# Designing a minibinder for a putative 2Fe-2S protein: what each change did at the interface

The difficulty with this site is that it is chemically mixed. Greasy side chains sit next to lysines, and between them run stretches of small residues and exposed backbone that offer hydrogen bonds but little to grip. A binder has to bury its oily parts without stranding polar groups, and has to avoid adding positive charge where the target already has it.

The target is a putative 2Fe-2S iron-sulfur cluster binding protein from Enterobacterales, and the binder is a 63-residue minibinder. Every structure and every change in binding discussed here was computed by a model; none was measured, so whether any of these designs really binds is unknown.

Target sequence: MIPPNITQQPDANVDIDWQGQAFRGNNQQVLLEQLENQGIRIPYSCRAGICGSCRVQLLEGEVTPLKKSAMGDDGTILCCSCVPKTALKLAR

Starting binder sequence: SPPPFAGFTLIELLYGKQIVRAIERGMSLEEIKRRNEDPDAERIFERYAKAAGKEALWEAARR

In silico complex, binder last:
């Protein structure tokens, strides 16, 4: 028996740290939506999440991109086009 | 009842939804393909639109 409740929602709960502001996220929604739900303003100009304005630094952790262009060569990602895979640390 | 998206990956669900949303807002399928440089965009759009009950949107967009 595992005393902590149901920590075995393993792919549903992903801890996310945005510039020191930590919150419980998930691996089911694009990062932009999860950041906005926390009141974090990320610049974007795309129609339905297809833009380059949502680029942020991925300092720690891994994401699953919706498309190849969501991954930068410089440690950045398009947060409108990535889903968390592991716990993440992010910055502008 | 079985889900309409049985057999879809999470990526297909999320990306397909984004593509449908972009087309509904007036972006052409060719523009989406060019911006994303993604060979899977059209396949995912077709599959998602048909499952989501938006086949008319797919047929209009592929002309």
């Amino acid at each position: 028996m595992i005393p902590p409740n149901i920590t075995q929602q393993p792919d549903a709960n992903v801890d996310i740290d945005w510039q020191g502001q930590a919150f419980r996220g998930n691996n089911q929604q694009v990062l932009l939506e999860q950041l906005e739900n926390q009141g974090i303003r990320i610049p974007y100009s795309c129609r339905a999440g297809i833009c380059g304005s949502c680029r942020v630094q991925l300092l720690e952790g891994e994401v699953t991109p919706l498309k190849k262009s969501a991954m930068g060569d410089d440690g950045t990602i398009l947060c409108c086009s990535c889903v968390p895979k592991t716990a993440l640390k992010l910055a502008r | 009842s079985p889900p309409p998206f049985a057999g879809f990956t999470l990526i297909e669900l999320l990306y397909g939804k984004q593509i449908v949303r972009a087309i509904e807002r007036g972006m052409s399928l060719e523009e989406i393909k060019r911006r994303n440089e993604d060979p899977d965009a059209e396949r995912i759009f077709e599959r998602y639109a048909k499952a989501a009950g938006k086949e008319a949107l797919w047929e209009a967009a592929r002309r």

On the target, Val30, Ile50 and Leu66 supply the grease, Lys67 and Lys68 the charge, and Gln28, Ala48 and Cys80 line the rest of the site. In the starting model, the binder's first helix placed Leu10 on Gln28, Ile11 and Leu14 on Leu66, Tyr15 on Lys67, and Gln18 on Ala48. From the second helix, Ile32 met Ile50 and Asn36 met Lys67.

Each design below was compared with the parent sequence, meaning the best one so far.

## p.Leu14Arg

Leu14, on the binder's first helix, rested against the target's Leu66. Arginine there was predicted to be very harmful, and the parent sequence stayed as it was. The model could not settle on a reliable placement for Arg14, so there are no new contacts to read. Probably a charged side chain was a poor partner for a greasy leucine.

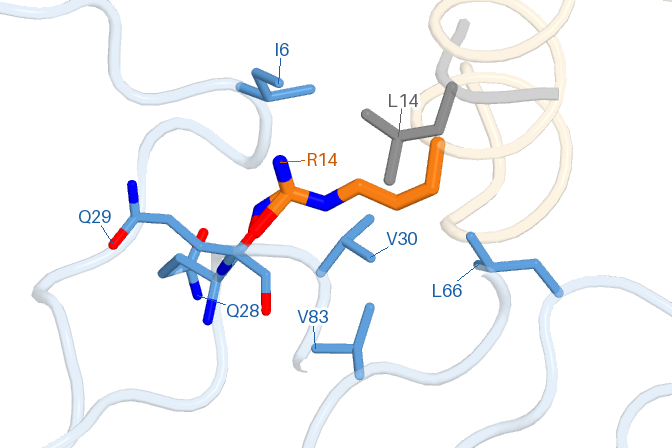
Close-up of p.Leu14Arg near the target's Gln28, Val30 and Leu66, with the old side chain in gray, the new one in orange and the target's residues in blue. Dashes in these pictures mark polar contacts in a single prediction; some don't hold up in repeat predictions, and the text doesn't count them.

## p.Leu10Trp

Leu10, one turn earlier on the helix, lay against the target's Gln28. With tryptophan, predicted binding was essentially unchanged, so the change was not carried forward. Trp10 covered the same Gln28, and the binder's Ser1 picked up a hydrogen bond to it. The extra aromatic surface apparently found little more to bury.

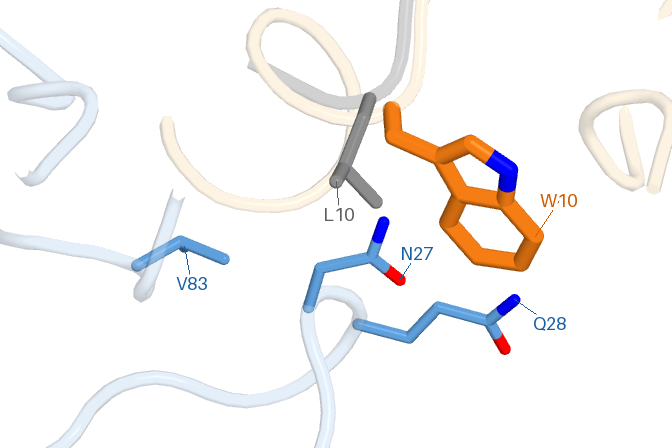
Close-up of p.Leu10Trp near the target's Asn27, Gln28 and Val83.

## p.Gln18Trp

Gln18, further along the first helix, touched the target's Ala48 and hydrogen-bonded to the backbone of Cys80. The tryptophan design underperformed the parent sequence by a wide margin in silico and was dropped. Trp18 had no trustworthy modelled position. A likely reason is that the large ring was too bulky and could not replace the amide's hydrogen bonding.

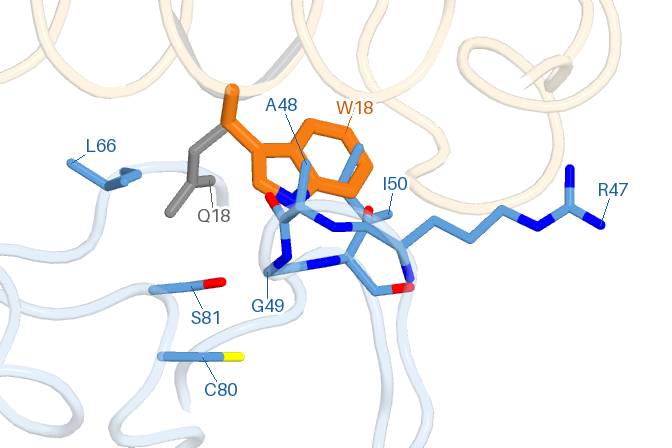
Close-up of p.Gln18Trp, laid onto the earlier design's pose, near the target's Ala48, Leu66 and Cys80.

## p.Leu10Lys

This design returned to Leu10 and its contact with the target's Gln28, this time with a positive charge. It came out level with the parent sequence, which was kept. Lys10 stayed on Gln28, hydrogen-bonded to it and formed a salt bridge with the target's Asp11, while the binder's Gln18 gained a hydrogen bond to Lys67. The new polar contacts may simply have offset the loss of a greasy side chain.

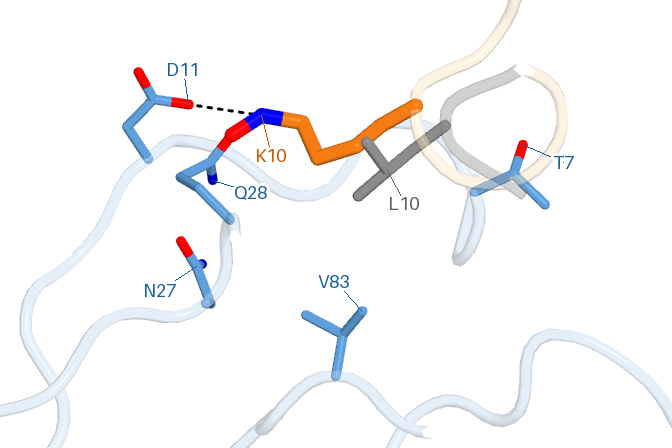
Close-up of p.Leu10Lys near the target's Asp11, Asn27 and Gln28.

## p.Gln18Thr

Here Gln18, with its Ala48 contact and its bond to the Cys80 backbone, became threonine. The design was expected to be a weaker binder, and the parent sequence stood. Thr18 had no dependable placement in the model. Threonine is polar but shorter, so it probably could not reach what glutamine reached.

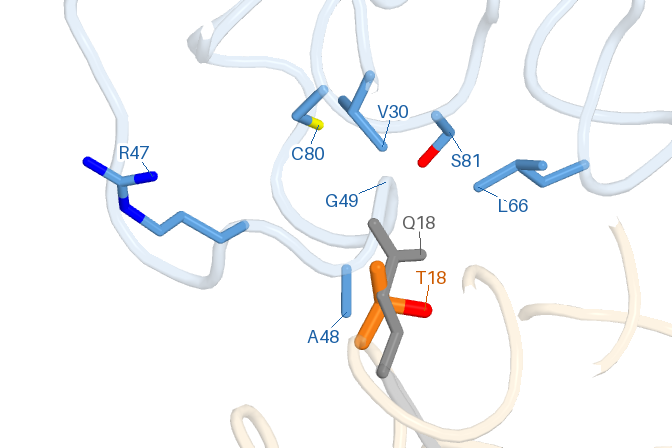
Close-up of p.Gln18Thr near the target's Ala48, Leu66 and Cys80.

## p.Leu14Met/p.Asp38Trp

Two changes came together: Leu14, seated on the target's Leu66, became methionine, and Asp38, a loop residue only grazing Leu66 and Lys67, became tryptophan. Predicted binding was greatly reduced, and neither change was kept. Neither new side chain was placed with confidence. Because the pair was never separated, the blame cannot be assigned to one of them.

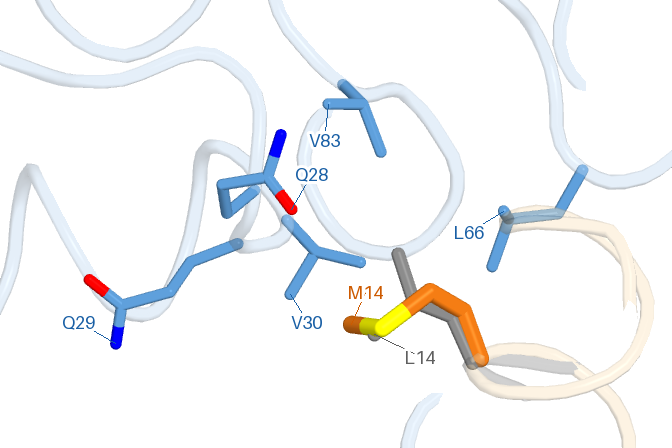
Close-up of p.Leu14Met, laid onto the earlier design's pose, near the target's Gln28, Val30 and Leu66.

## p.Met27Tyr

Met27 sat in the loop between the two helices and had no lasting contact with the target. Tyrosine there outperformed the parent sequence in silico, so p.Met27Tyr was carried forward. Tyr27 reached the target's Cys46 and Ile50, and the binder's Gln18 added a hydrogen bond to Lys67. The gain plausibly came from an aromatic ring covering surface that had been left open.

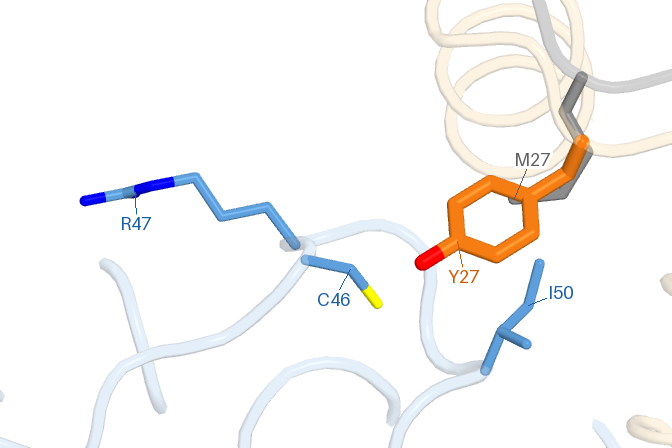
Close-up of p.Met27Tyr near the target's Cys46, Arg47 and Ile50.

## p.Leu14His

Leu14 still leaned on the target's Leu66 when histidine was tried in its place. The change was predicted to be harmful and was not kept. Yet His14 was well placed: it touched Val30 and Leu66 and hydrogen-bonded to the backbone of Gln28, and the binder's neighboring Leu13 met the target's Ile6. More contacts did not mean better predicted binding here, perhaps because histidine is more polar than this greasy spot suits.

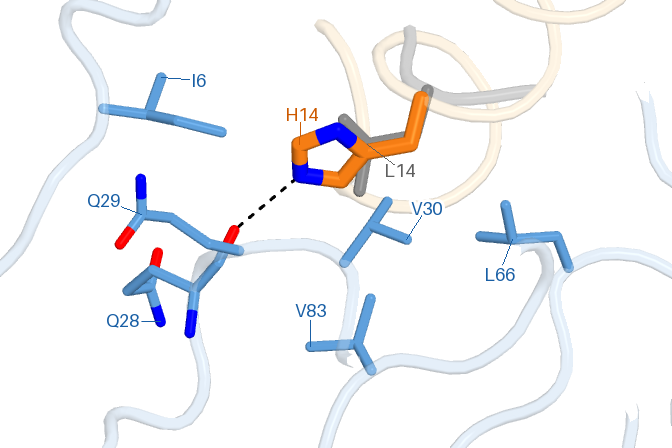
Close-up of p.Leu14His near the target's Gln28, Val30 and Leu66.

## p.Ile32Glu

Ile32, on the second helix, covered the target's Ile50. Glutamate in its place was expected to reduce affinity, and the parent sequence remained. Glu32 made a salt bridge with Lys67, but the contact with Ile50 was gone. The binder's Asn36 switched its hydrogen bond from Lys67 to Ser69, and Arg21 let go of Arg47. One salt bridge apparently did not repay the lost hydrophobic contact.

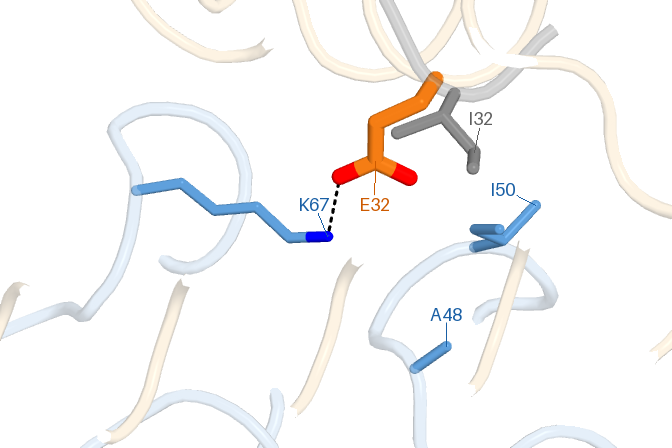
Close-up of p.Ile32Glu near the target's Ala48, Ile50 and Lys67.

## p.Leu14Val

Valine is the mildest swap tried for Leu14, since it is still greasy and only a little smaller. Even so, against the target's Leu66 it was predicted to be a much weaker binder, and it was rejected. The model gave no reliable position for Val14. The smaller side chain probably filled the space on Leu66 less well.

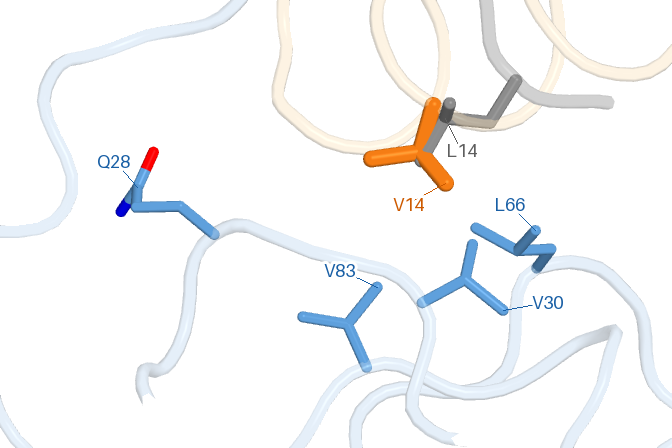
Close-up of p.Leu14Val near the target's Gln28, Val30 and Leu66.

## p.Leu29Ile/p.Arg35Glu

Both changes fell on the second helix. Leu29 had no steady contact with the target; Arg35 lay on Ile50, and its backbone hydrogen-bonded to Ser69. Together they were predicted to be helpful, and both were carried forward. Ile29 still touched nothing on the target, and Glu35 kept both of the old contacts. The binder's Glu37 now met Lys68, while Arg21 no longer touched Arg47. Swapping positive for negative charge near the target's lysines may have helped, but the two changes were never tested apart.

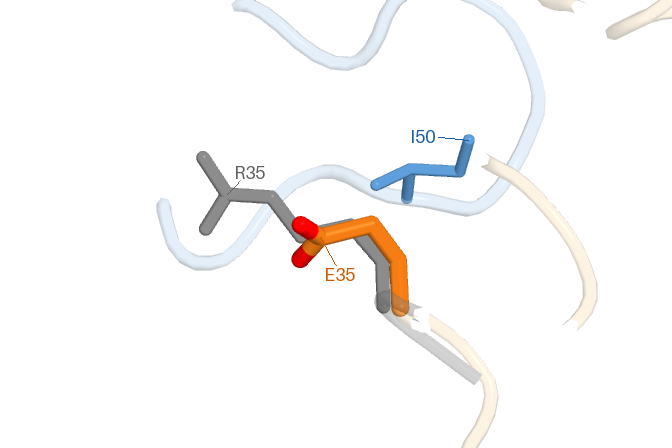
Close-up of p.Arg35Glu near the target's Ile50.

## p.Tyr15Arg

Tyr15, on the first helix, spanned the target's Leu66 and Lys67. The arginine design underperformed in silico and was set aside. Arg15 touched the same two residues, and Tyr27 regained Cys46, but Gln18 lost its bond to Lys67 and Glu37 came away from Lys68 and Ser69. Putting a positive charge beside a lysine is the likely problem.

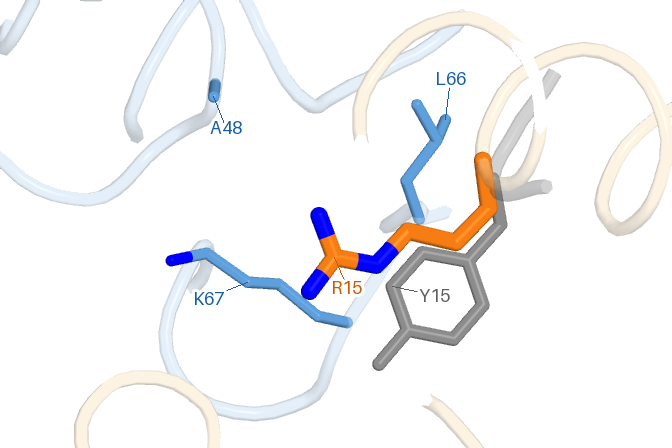
Close-up of p.Tyr15Arg near the target's Ala48, Leu66 and Lys67.

## p.Tyr15Ala/p.Arg25Tyr

This design cut Tyr15, which covered Leu66 and Lys67, down to alanine. It also replaced Arg25, at the end of the first helix, whose side chain hydrogen-bonded to the backbone of the target's Cys46, with tyrosine. Predicted binding was reduced, and the parent sequence held. Ala15 hardly reached Leu66, Tyr25 lay against Cys46, and Gln18 lost its bond to Lys67. Losing the Tyr15 ring may have mattered, but the pair cannot be untangled.

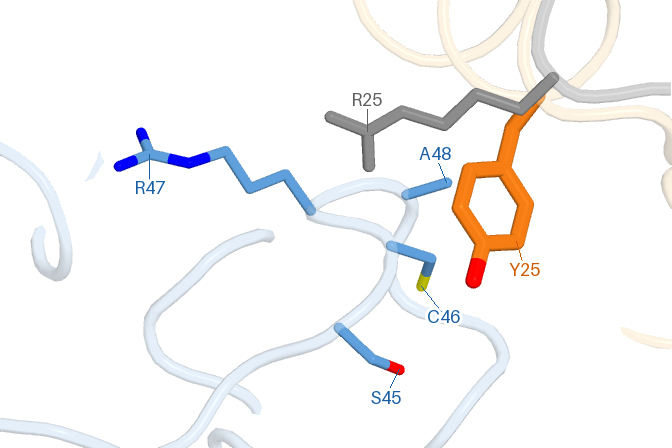
Close-up of p.Arg25Tyr near the target's Ser45, Cys46 and Arg47.

## p.Gln18Asn/p.Arg21Trp

By this stage Gln18 touched Ala48 and hydrogen-bonded to Lys67, Ser81 and the backbone of Cys80. It became asparagine, while Arg21, which had no steady contact, became tryptophan. The pair was expected to be a far weaker binder and was discarded. Asn18 bonded to the backbones of Arg47 and Cys80 but no longer to Lys67 or Ser81. Trp21 spread over Tyr44, Cys46 and Arg47. On the second-helix side, the binder lost the Glu35 backbone bond to Ser69, the Asn36 bond to Lys67 and the Glu37 contact with Ser69. Asparagine's shorter reach may be part of the story, though Trp21 came with it.

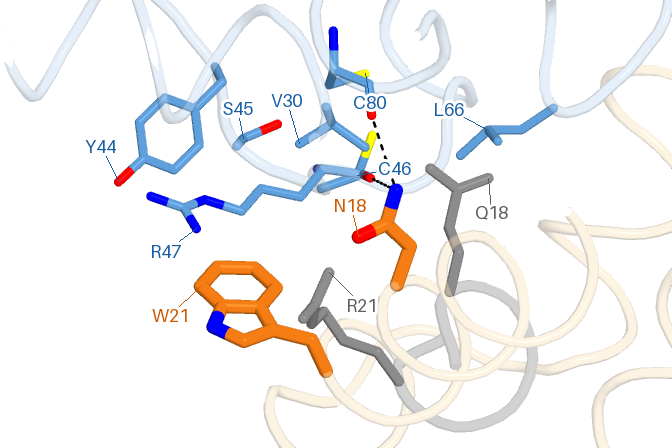
Close-up of p.Gln18Asn/p.Arg21Trp near the target's Tyr44, Arg47, Leu66 and Cys80.

## p.Tyr27Ser

Tyr27, gained earlier, was resting on the target's Ile50. Serine was predicted to be severely harmful, and tyrosine stayed. Ser27 made only marginal contact with Ile50, and the binder also lost the Glu35 backbone bond to Ser69 and Glu37's contacts with Lys68 and Ser69. A small polar side chain presumably could not stand in for the ring.

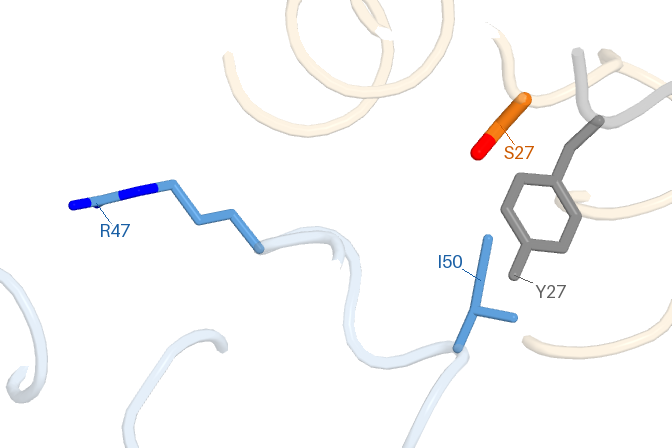
Close-up of p.Tyr27Ser near the target's Arg47 and Ile50.

## p.Gln18Val

The last change at Gln18 put valine in place of its contact with Ala48 and its bonds to Lys67, Ser81 and the Cys80 backbone. Predicted binding fell sharply, and glutamine was retained. Val18 made only slight contact with Val30, Leu66 and Cys80. The binder's Arg21 formed a salt bridge with the target's Glu33, but the Glu35 and Glu37 contacts with Lys68 and Ser69 disappeared. Valine cannot hydrogen-bond through its side chain, which probably explains much of the loss.

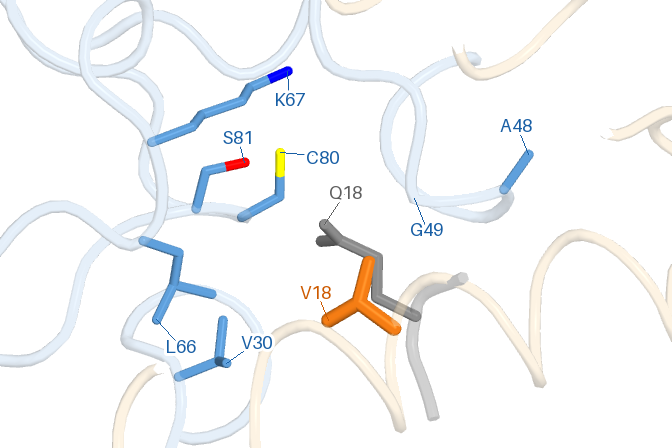
Close-up of p.Gln18Val near the target's Ala48, Lys67, Cys80 and Ser81.

## p.Ala6Arg

Ala6 sat in the loop before the first helix and had no steady contact with the target. With arginine, the design was expected to be a stronger binder than the parent sequence, and the change was kept. Arg6 itself touched nothing on the target; the only contact gained was the binder's Arg21 against Arg47. The contacts do not really explain this improvement.

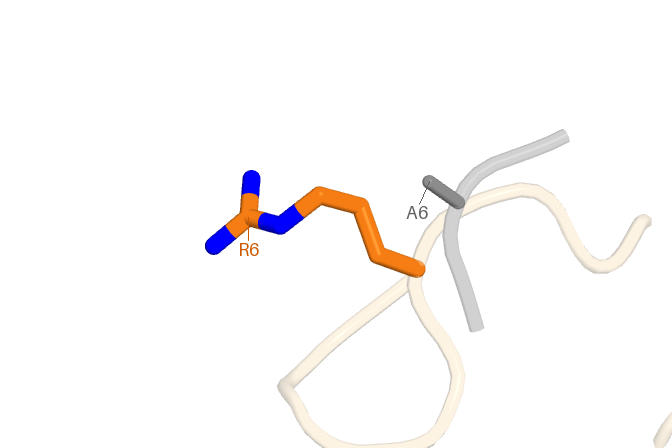
Close-up of p.Ala6Arg, where no target residue is close enough to be drawn.

## The final design

The best design overall carried p.Ala6Arg, p.Met27Tyr, p.Leu29Ile and p.Arg35Glu, and was predicted to bind far better than the starting sequence, with a confidently modelled interface.

Final binder sequence: SPPPFRGFTLIELLYGKQIVRAIERGYSIEEIKRENEDPDAERIFERYAKAAGKEALWEAARR

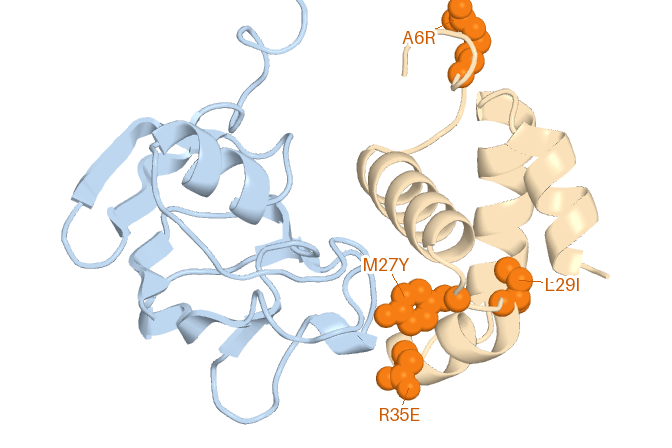
The whole final complex, with the target in pale blue, the binder in pale orange and the side chains that differ from the start as orange spheres.

## What this target wants from a binder

The predictions favor a greasy, leucine-sized side chain at binder position 14, against the target's Leu66. Arginine, histidine and valine all fared worse there, and so did methionine, though only alongside a second change.

Position 18 favors glutamine, which is long enough to reach and able to hydrogen-bond around Lys67, Cys80 and Ser81. Threonine, valine and tryptophan each lowered predicted binding; asparagine did too, but together with Trp21.

Around the target's Ile50, the predictions favor an aromatic ring at position 27 and a hydrophobic residue at position 32. Tyrosine looks best at position 15, over Leu66 and Lys67; arginine was worse there, and the alanine result is clouded by its partner change. Position 10 is forgiving, since leucine, tryptophan and lysine came out alike.

Near Lys67 and Lys68, be wary of adding positive charge. Negative charge may help at position 35, with the doubt that Ile29 came along, but not where it displaces a greasy contact, as at position 32. Finally, p.Ala6Arg is a reminder that a change can improve the prediction without touching the target, and that the contacts will not always say why.